Substitutions in a minibinder against a Clostridium DUF3783 domain-containing protein

The starting design is an 82-residue minibinder: QLKFSDFFDDDDFLRFVPSKKEIEKFKEFLKKNIKLDNPEEANEQFYQIFIDFLKLLKKAGGSKIEANSFYSVWTEAFRQLQ

Its target is a DUF3783 domain-containing protein from Clostridium, or possibly one domain of it: MINEKKILVYGLDAEEMAKMKKSNIKMLPVNETMLNMKVFDILAEKNEVSEPNDRFKGEKILVFNAVPDVQLKLLIDLTKRAIKKKPILAVVTDTSIEWSFEQLIEHLIEEREWHKSNKKGTFTHEQE

Backbone model:
């Protein structure tokens, strides 16, 4: 239970990070040594280090904690301007907060790939 | 003319990880309303049911963020049944 507005940030370069600072929400960089940490522990800013893991190299992921919907809409617009590659955007939930960041990334990537497959089929049915 | 794209945009598609309770509720719903033994038919039925729900959500004044949250629950439930 972390009620403070925070953004977990994975895979952004320095320019992208600088642009995202316009949000005025605390950003918590997640690096390759933190992937086995629980989302809760990252949000609590605990210091844990594990073997570096580069299995998600090239992914850009932002996870929003405790951000109201109106502000989320503004943040999404900011990501469109700030980030060169389309990132995965997620919200911390009562379920995902108990997961390791690695488990969360795995789920988000699997969901993205499933959605691409279904969105493709969905768009075929919806095309004029 | 409501389309899936009226609620979802590639650039701002938010991901939610739903609770087990929410997932199980929708799995029970899908089991009763979809022919899960036919993958193509199941996909068509799932899509149509969800679009009908989106129409109701839009009439109720629901937002794209709310639609994303519901989509996360519905798709996770459907994915677990496949």
């Amino acid at each position: 239970m972390i009620n403070e507005k925070k953004i977990l940030v994975y895979g952004l370069d320095a320019e992208e990070m600088a642009k995202m600072k316009k949000s005025n929400i605390k950003m918590l960089p997640v690096n390759e040594t933190m992937l086995n940490m629980k989302v809760f522990d990252i949000l609590a800013e605990k210091n844990e280090v594990s073997e570096p893991n580069d299995r998600f190299k090239g992914e850009k992921i932002l996870v929003f904690n405790a951000v109201p919907d109106v502000q989320l809409k503004l943040l999404i617009d900011l990501t469109k301007r700030a980030i060169k590659k389309k990132p995965i955007l997620a919200v911390v939930t009562d379920t995902s907060i108990e997961w390791s960041f690695e488990q969360l990334i795995e789920h988000l990537i699997e969901e993205r790939e499933w959605h691409k497959s279904n969105k493709k089929g969905t768009f075929t049915h919806e095309q004029e | 003319q409501l389309k899936f794209s009226d609620f979802f945009d590639d650039d701002d598609f938010l991901r939610f990880v739903p609770s087990k309770k929410e997932i199980e509720k929708f799995k029970e719903f899908l089991k009763k309303n979809i022919k899960l033994d036919n993958p193509e038919e199941a996909n068509e039925q799932f899509y149509q049911i969800f679009i009908d729900f989106l129409k109701l959500l839009k009439k109720a004044g629901g937002s794209k963020i709310e639609a994303n949250s519901f989509y996360s629950v519905w798709t996770e439930a459907f994915r677990q049944l496949q």

A long binder loop lies along a target strand, where binder R15 makes backbone hydrogen bonds with target L89 and V91. Binder L14 sits against target F64, I76, L89 and V91, and binder residues 16 to 18 continue toward target T93 and T95. From the binder's third helix, I65 meets target D69 and L72, while Y71, T75 and R79 face the target helix carrying E110, W114 and H115.

All structures and changes in binding here are predictions, not measurements. Each design is made from, and compared with, the best one so far, called the reference.

1. R15E is predicted to bind far worse than the starting design. In the binder loop, R15 rests against target A90 and L108 and forms a salt bridge with target E111. Glutamate would put like charges together, a plausible cause, but the new complex cannot be modelled reliably enough to read its contacts.

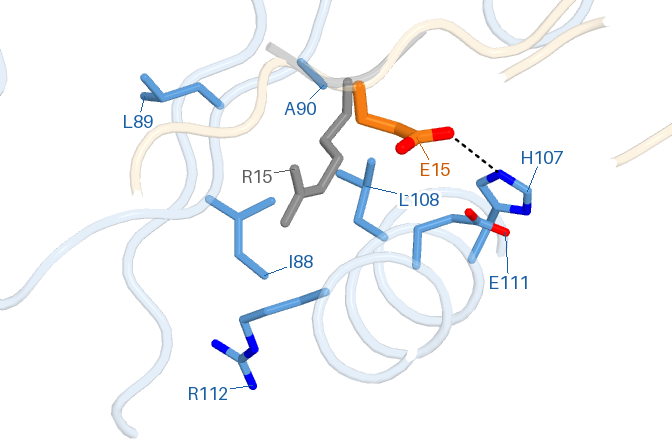
R15E near target L108, E111 and R112, with the old side chain gray, the new one orange and target residues blue. Throughout, dashed lines are the polar contacts of just the one model drawn; the text counts only contacts that most of the models share.

2. F13L ranks higher and becomes the reference. This loop phenylalanine lies against target H115, whereas leucine only grazes target L89. A smaller, more flexible side chain may let the loop settle more easily, though the contacts alone do not explain the gain.

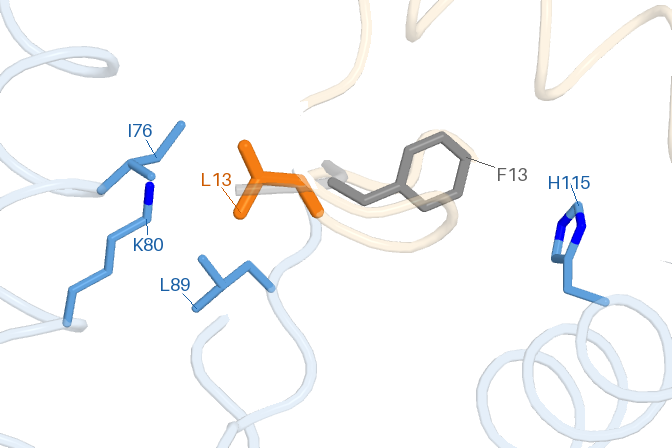
F13L with target I76, K80, L89 and H115.

3. D12K underperforms in silico by a wide margin. The aspartate has no stable partner in the reference; the lysine lies against target K80. Farther along the loop, binder R15 gains packing against target E111 and binder F16 loses target T93. A positive charge beside a target lysine may be unsettling the loop.

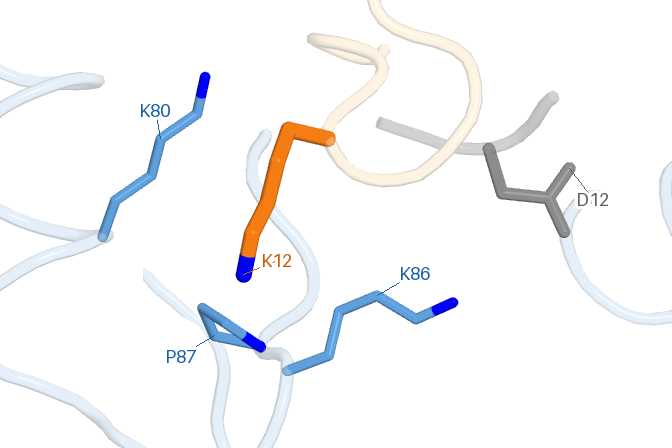
D12K near target K80, K86 and P87, with the old binder laid onto the new pose.

4. L14V, R15Y, K64E and E76S together outperform the reference in silico, and all four are carried forward. In the loop, V14 keeps target L89 and A90 and trades target F64 and V91 for I76. Binder Y15 preserves the backbone pairing and lies against target I88, L108 and E111, without arginine's salt bridge. On the third helix, E64 gains a salt bridge with target K73, and S76 removes a negative charge near target E111. Binder D10 also picks up bonds to target K86, H115 and K119. Better charge matching may contribute, but no substitution can be credited alone.

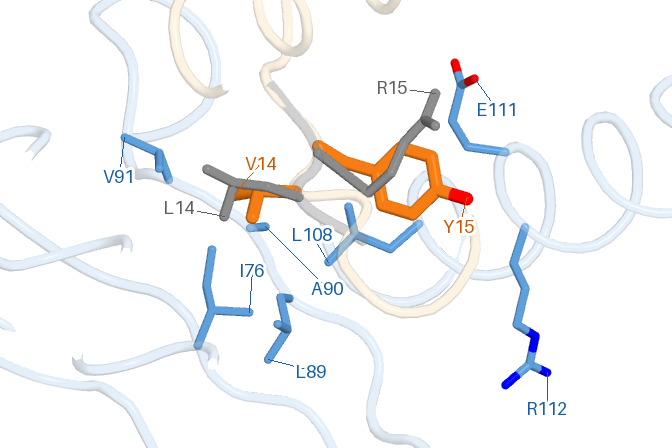
R15Y and L14V among target I76, L89, V91, L108 and E111.

5. Restoring phenylalanine with L13F gives a design that ranks lower. Both side chains touch target H115 here. Binder Y15 and Y71 add contacts, while binder K3 loses target E126 and binder N43 loses target N118. The result agrees with design 2 in favoring leucine, although the local contacts offer no clear reason.

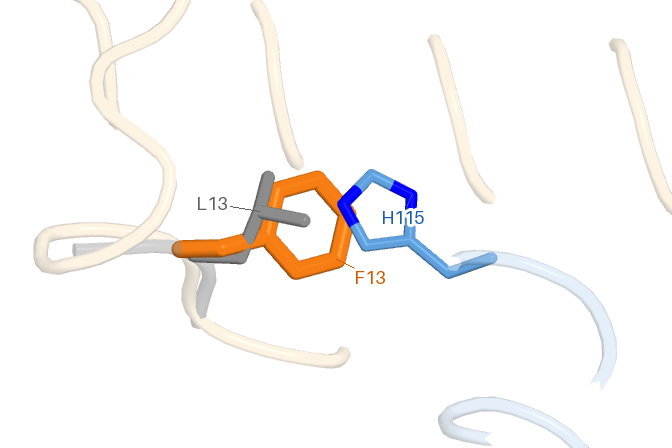
L13F beside target H115.

6. T75Y leaves predicted binding about the same and is not kept. Threonine on the third helix touches target W114, and tyrosine reaches target H115 as well. In the loop, a backbone hydrogen bond to target K86 passes from binder D10 to D11, and D10 loses its bond to target H115. The gains and losses may cancel.

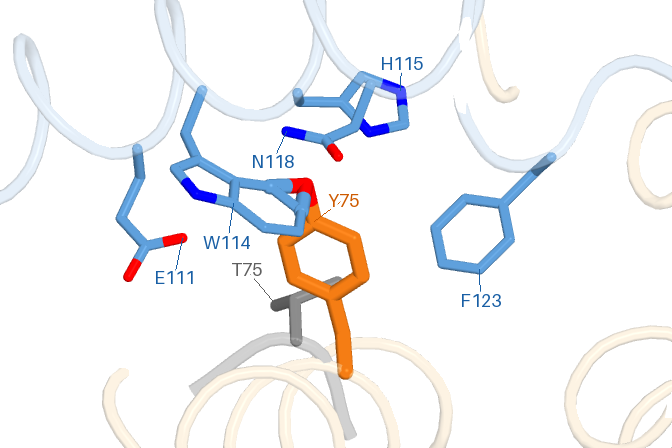
T75Y facing target W114, H115 and N118.

7. The combination of D9Q, F46A, Y47D and E64G is predicted to bind worse. Salt bridges disappear between binder D9 and target K80 and between binder E64 and target K73. On the second helix, A46 loses a faint contact with target W114, and D47 keeps target T122 but not N118. Lost charge pairs, lost aromatic bulk or a helix loosened by glycine could each be responsible.

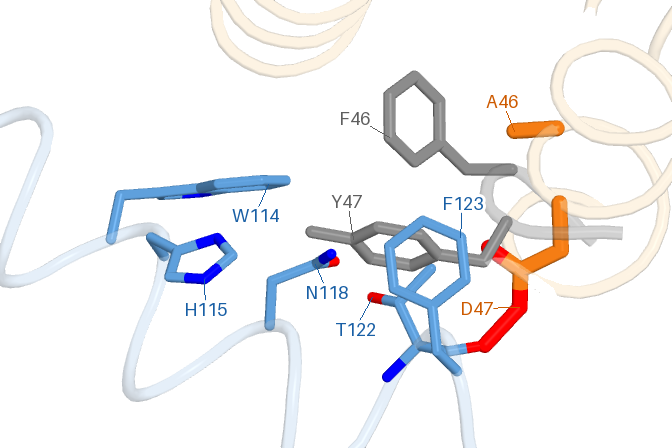
Y47D and F46A near target W114, N118, T122 and F123.

8. R79W ranks far lower. From the third helix, arginine lies against target W114 and forms salt bridges with target E110 and E111. Tryptophan makes neither bridge and scarcely reaches W114. The site appears to suit a long, flexible cation that can run past the ring and still meet the acids.

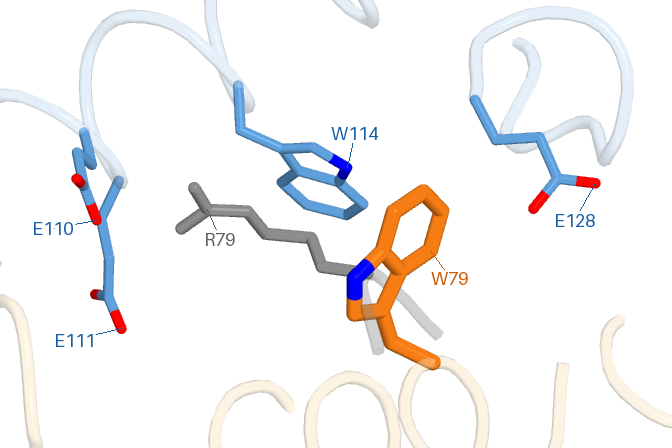
R79W with target E110, E111 and W114.

9. V14F underperforms the reference in silico. Valine touches target I76, L89 and A90; phenylalanine gives up A90 and adds target F64, L72 and V91. Despite this wider hydrophobic reach, binder K3 and N43 lose their distant contacts, suggesting that the ring fits only by shifting the binder.

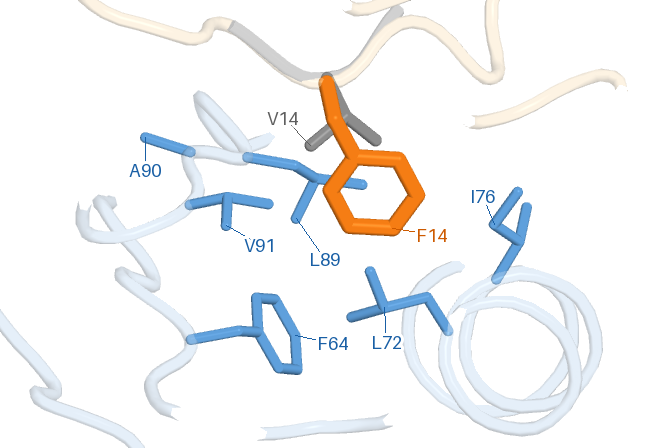
V14F among target F64, L72, I76, L89 and V91.

10. With F78M, the design is predicted to bind worse. Either side chain reaches target W114 from the third helix, but binder N43 and Y47 now lose target N118. A rigid aromatic ring may match the tryptophan and support the neighboring binder helix better than flexible methionine does.

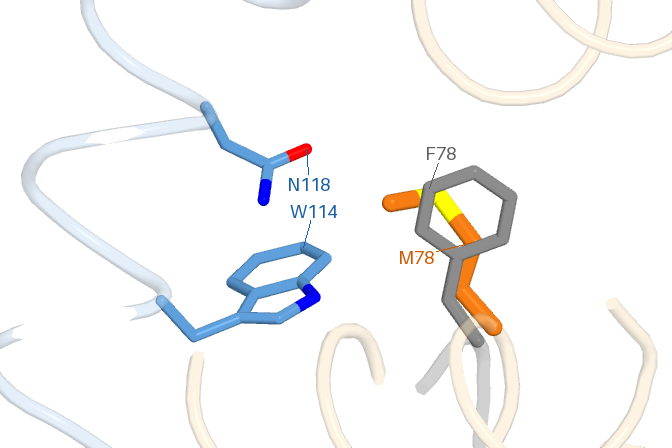
F78M beside target W114 and N118.

11. R79I ranks lower than the reference. Isoleucine retains contact with target W114 but cannot form the salt bridges to target E110 and E111. Together with design 8, this suggests that the positive charge matters, and keeping the W114 contact may be why isoleucine costs less than tryptophan.

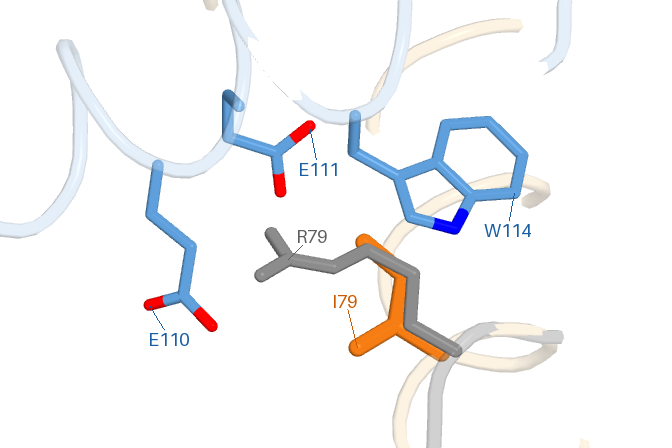
R79I with target E110, E111 and W114.

12. V14Y is predicted to bind worse. Tyrosine extends from the loop to target L72 and V91 and leaves A90, while binder K3 loses target E126 and binder Y47 loses target T122. As with phenylalanine, the ring may be too bulky, and here it also brings a hydroxyl to a nonpolar patch.

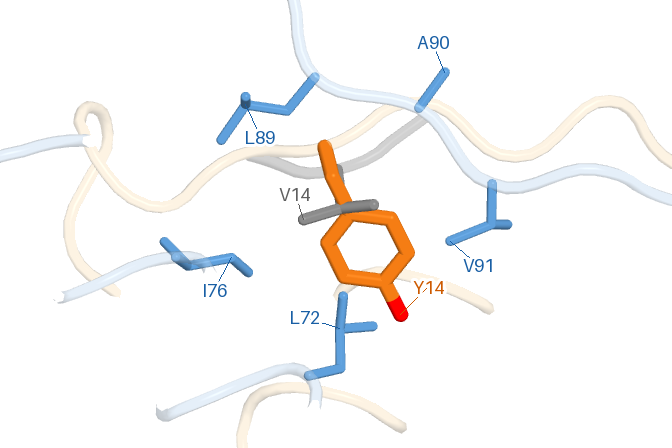
V14Y among target L72, I76, L89 and V91.

13. I65A underperforms sharply in silico. Isoleucine on the third helix spans target D69, L72 and K73, whereas alanine reaches only D69. Binder N43 also loses target N118. The larger side chain probably anchors this end of the helix by covering the target leucine and the nonpolar stem of the lysine.

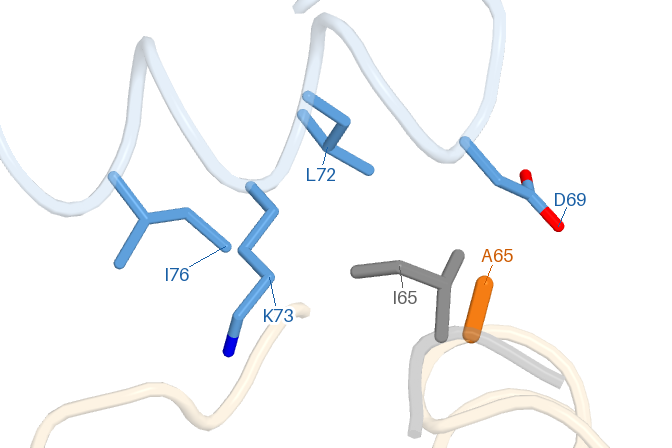
I65A facing target D69, L72, K73 and I76.

14. The S19Y design ranks far lower. Serine in the loop just brushes target T95, while tyrosine lies against target D94, and binder N43 again loses target N118. A large ring may disturb the close backbone approach of the preceding residues, but the contacts do not account for so large a drop.

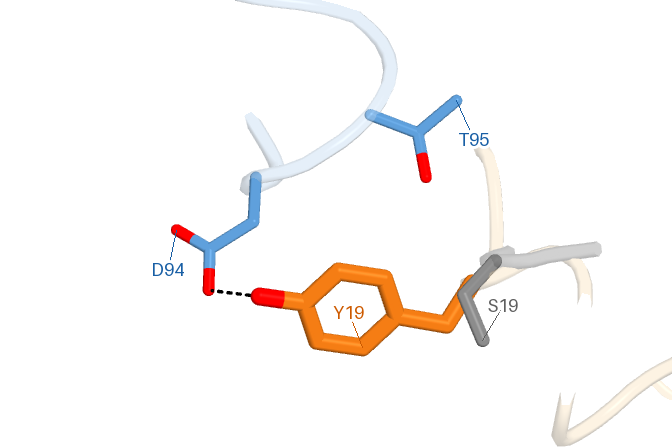
S19Y beside target D94 and T95.

15. F4H, L13M, Q48L and S76F are together predicted to bind far worse. In the loop, H4 barely retains phenylalanine's contact with target H115, while M13 still rests against it. Position 48 on the second helix has no stable target contact either way, and F76 on the third helix newly meets target H107. Poorer cover of H115 or crowding at binder position 76 is plausible, but the effects cannot be separated.

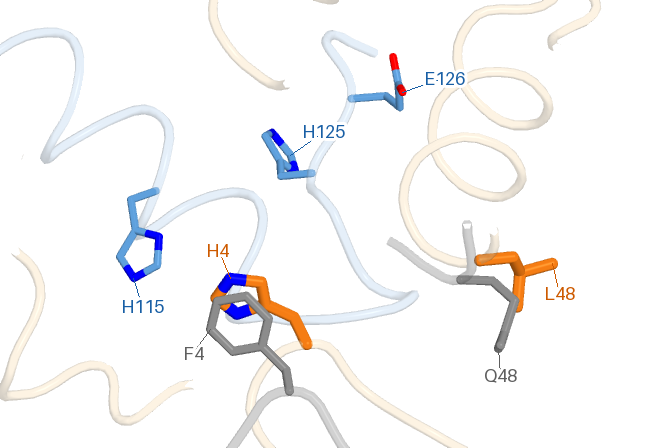
F4H and Q48L with target H115, H125 and E126.

16. N43L outperforms in silico and becomes the reference. Asparagine on the second helix touches target N118 and hydrogen-bonds to its backbone. Leucine gives up the bond, keeps the contact and adds target W114. Binder Y47 loses target N118, and binder Q82 loses a hydrogen bond to target W114. Nonpolar packing around the tryptophan seems to outweigh these losses, which also cautions against blaming earlier drops on the N43 hydrogen bond alone.

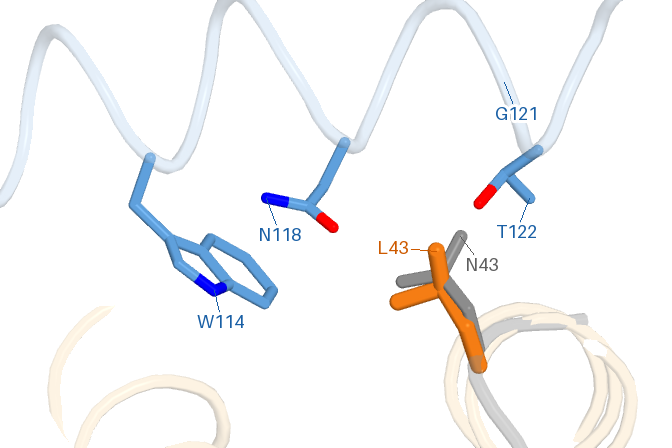
N43L near target W114, N118 and T122.

17. Q1N ranks about level with the reference and is not adopted. Neither amide makes a lasting target contact from the binder's N-terminus, so shortening the side chain presumably changes little.

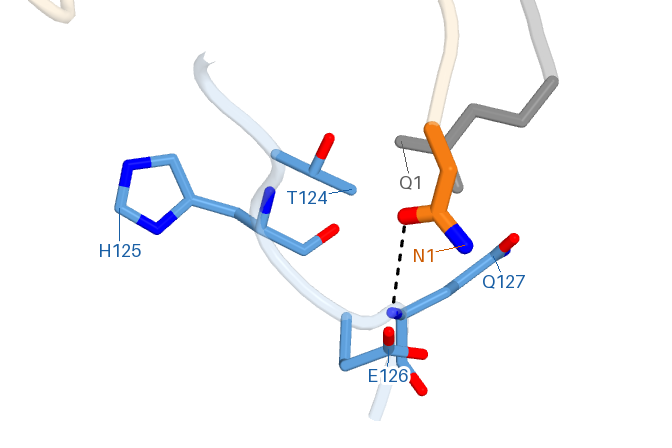
Q1N with target T124, H125, E126 and Q127.

18. A design combining D10P, V14M, Y47R and I51V ranks lower. Proline touches target H115, K116 and K119, but loses aspartate's hydrogen bonds to target K86 and H115 and its salt bridge with K119. Binder M14 adds target F64, L72 and V91. On the second helix, R47 trades target W114 and T122 for F123 and a bond to the N118 backbone, and V51 loses faint contacts with target F123 and E126. The lost polar network and extra bulk at position 14 are both candidates, and neither is isolated.

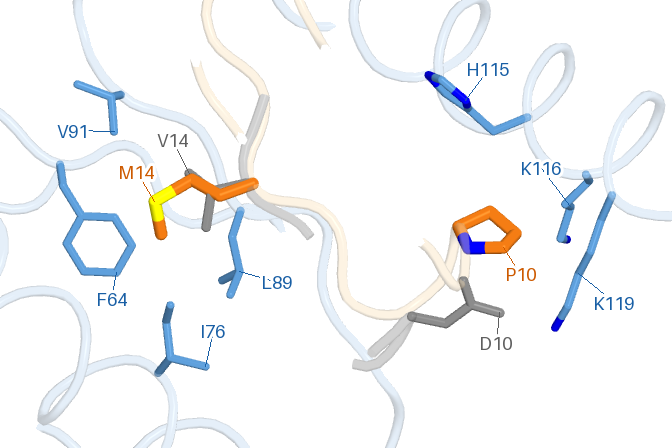
V14M and D10P with target F64, I76, L89, H115 and K119.

Design 16 is the best overall. It carries F13L, L14V, R15Y, N43L, K64E and E76S, has a confidently modelled interface, and is predicted to bind far better than the starting design.

Its sequence is: QLKFSDFFDDDDLVYFVPSKKEIEKFKEFLKKNIKLDNPEEALEQFYQIFIDFLKLLKKAGGSEIEANSFYSVWTSAFRQLQ

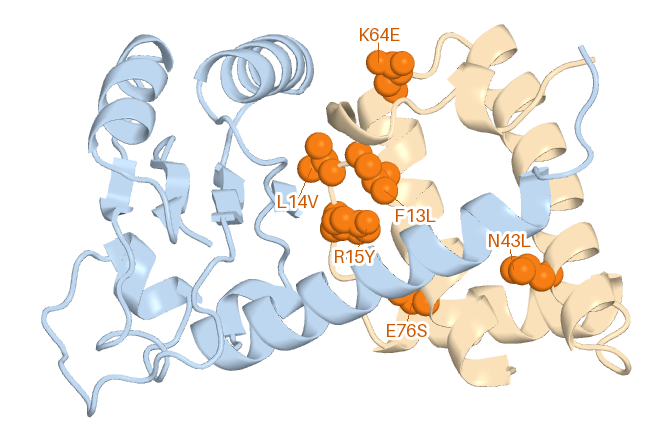
The whole final complex, with the target pale blue, the binder pale orange and side chains that differ from the start as orange spheres.

Against this target, the predictions favor a loop that pairs its backbone with target L89 and V91 through binder position 15 and continues past target T93 and T95. Tyrosine or arginine supports that pairing, while glutamate is strongly disfavored. Nearby, they favor leucine over phenylalanine at 13, valine over aromatic rings at 14, and serine over tyrosine at 19, so touching more of the target is no guarantee of a higher rank. The best model matches acidic binder residues 9 to 12 with target K80, K86 and K119, and binder E64 with target K73. Of these positions only 12 is tested alone, and lysine there ranks far lower.

On the binder helices, the predictions favor isoleucine at 65 against target L72 and K73, leucine at 43 and phenylalanine at 78 around target W114, and arginine at 79 to reach both that ring and the neighboring glutamates. They argue against trimming position 65, removing the charge at 79, or adding aromatic bulk at loop positions 13, 14 and 19.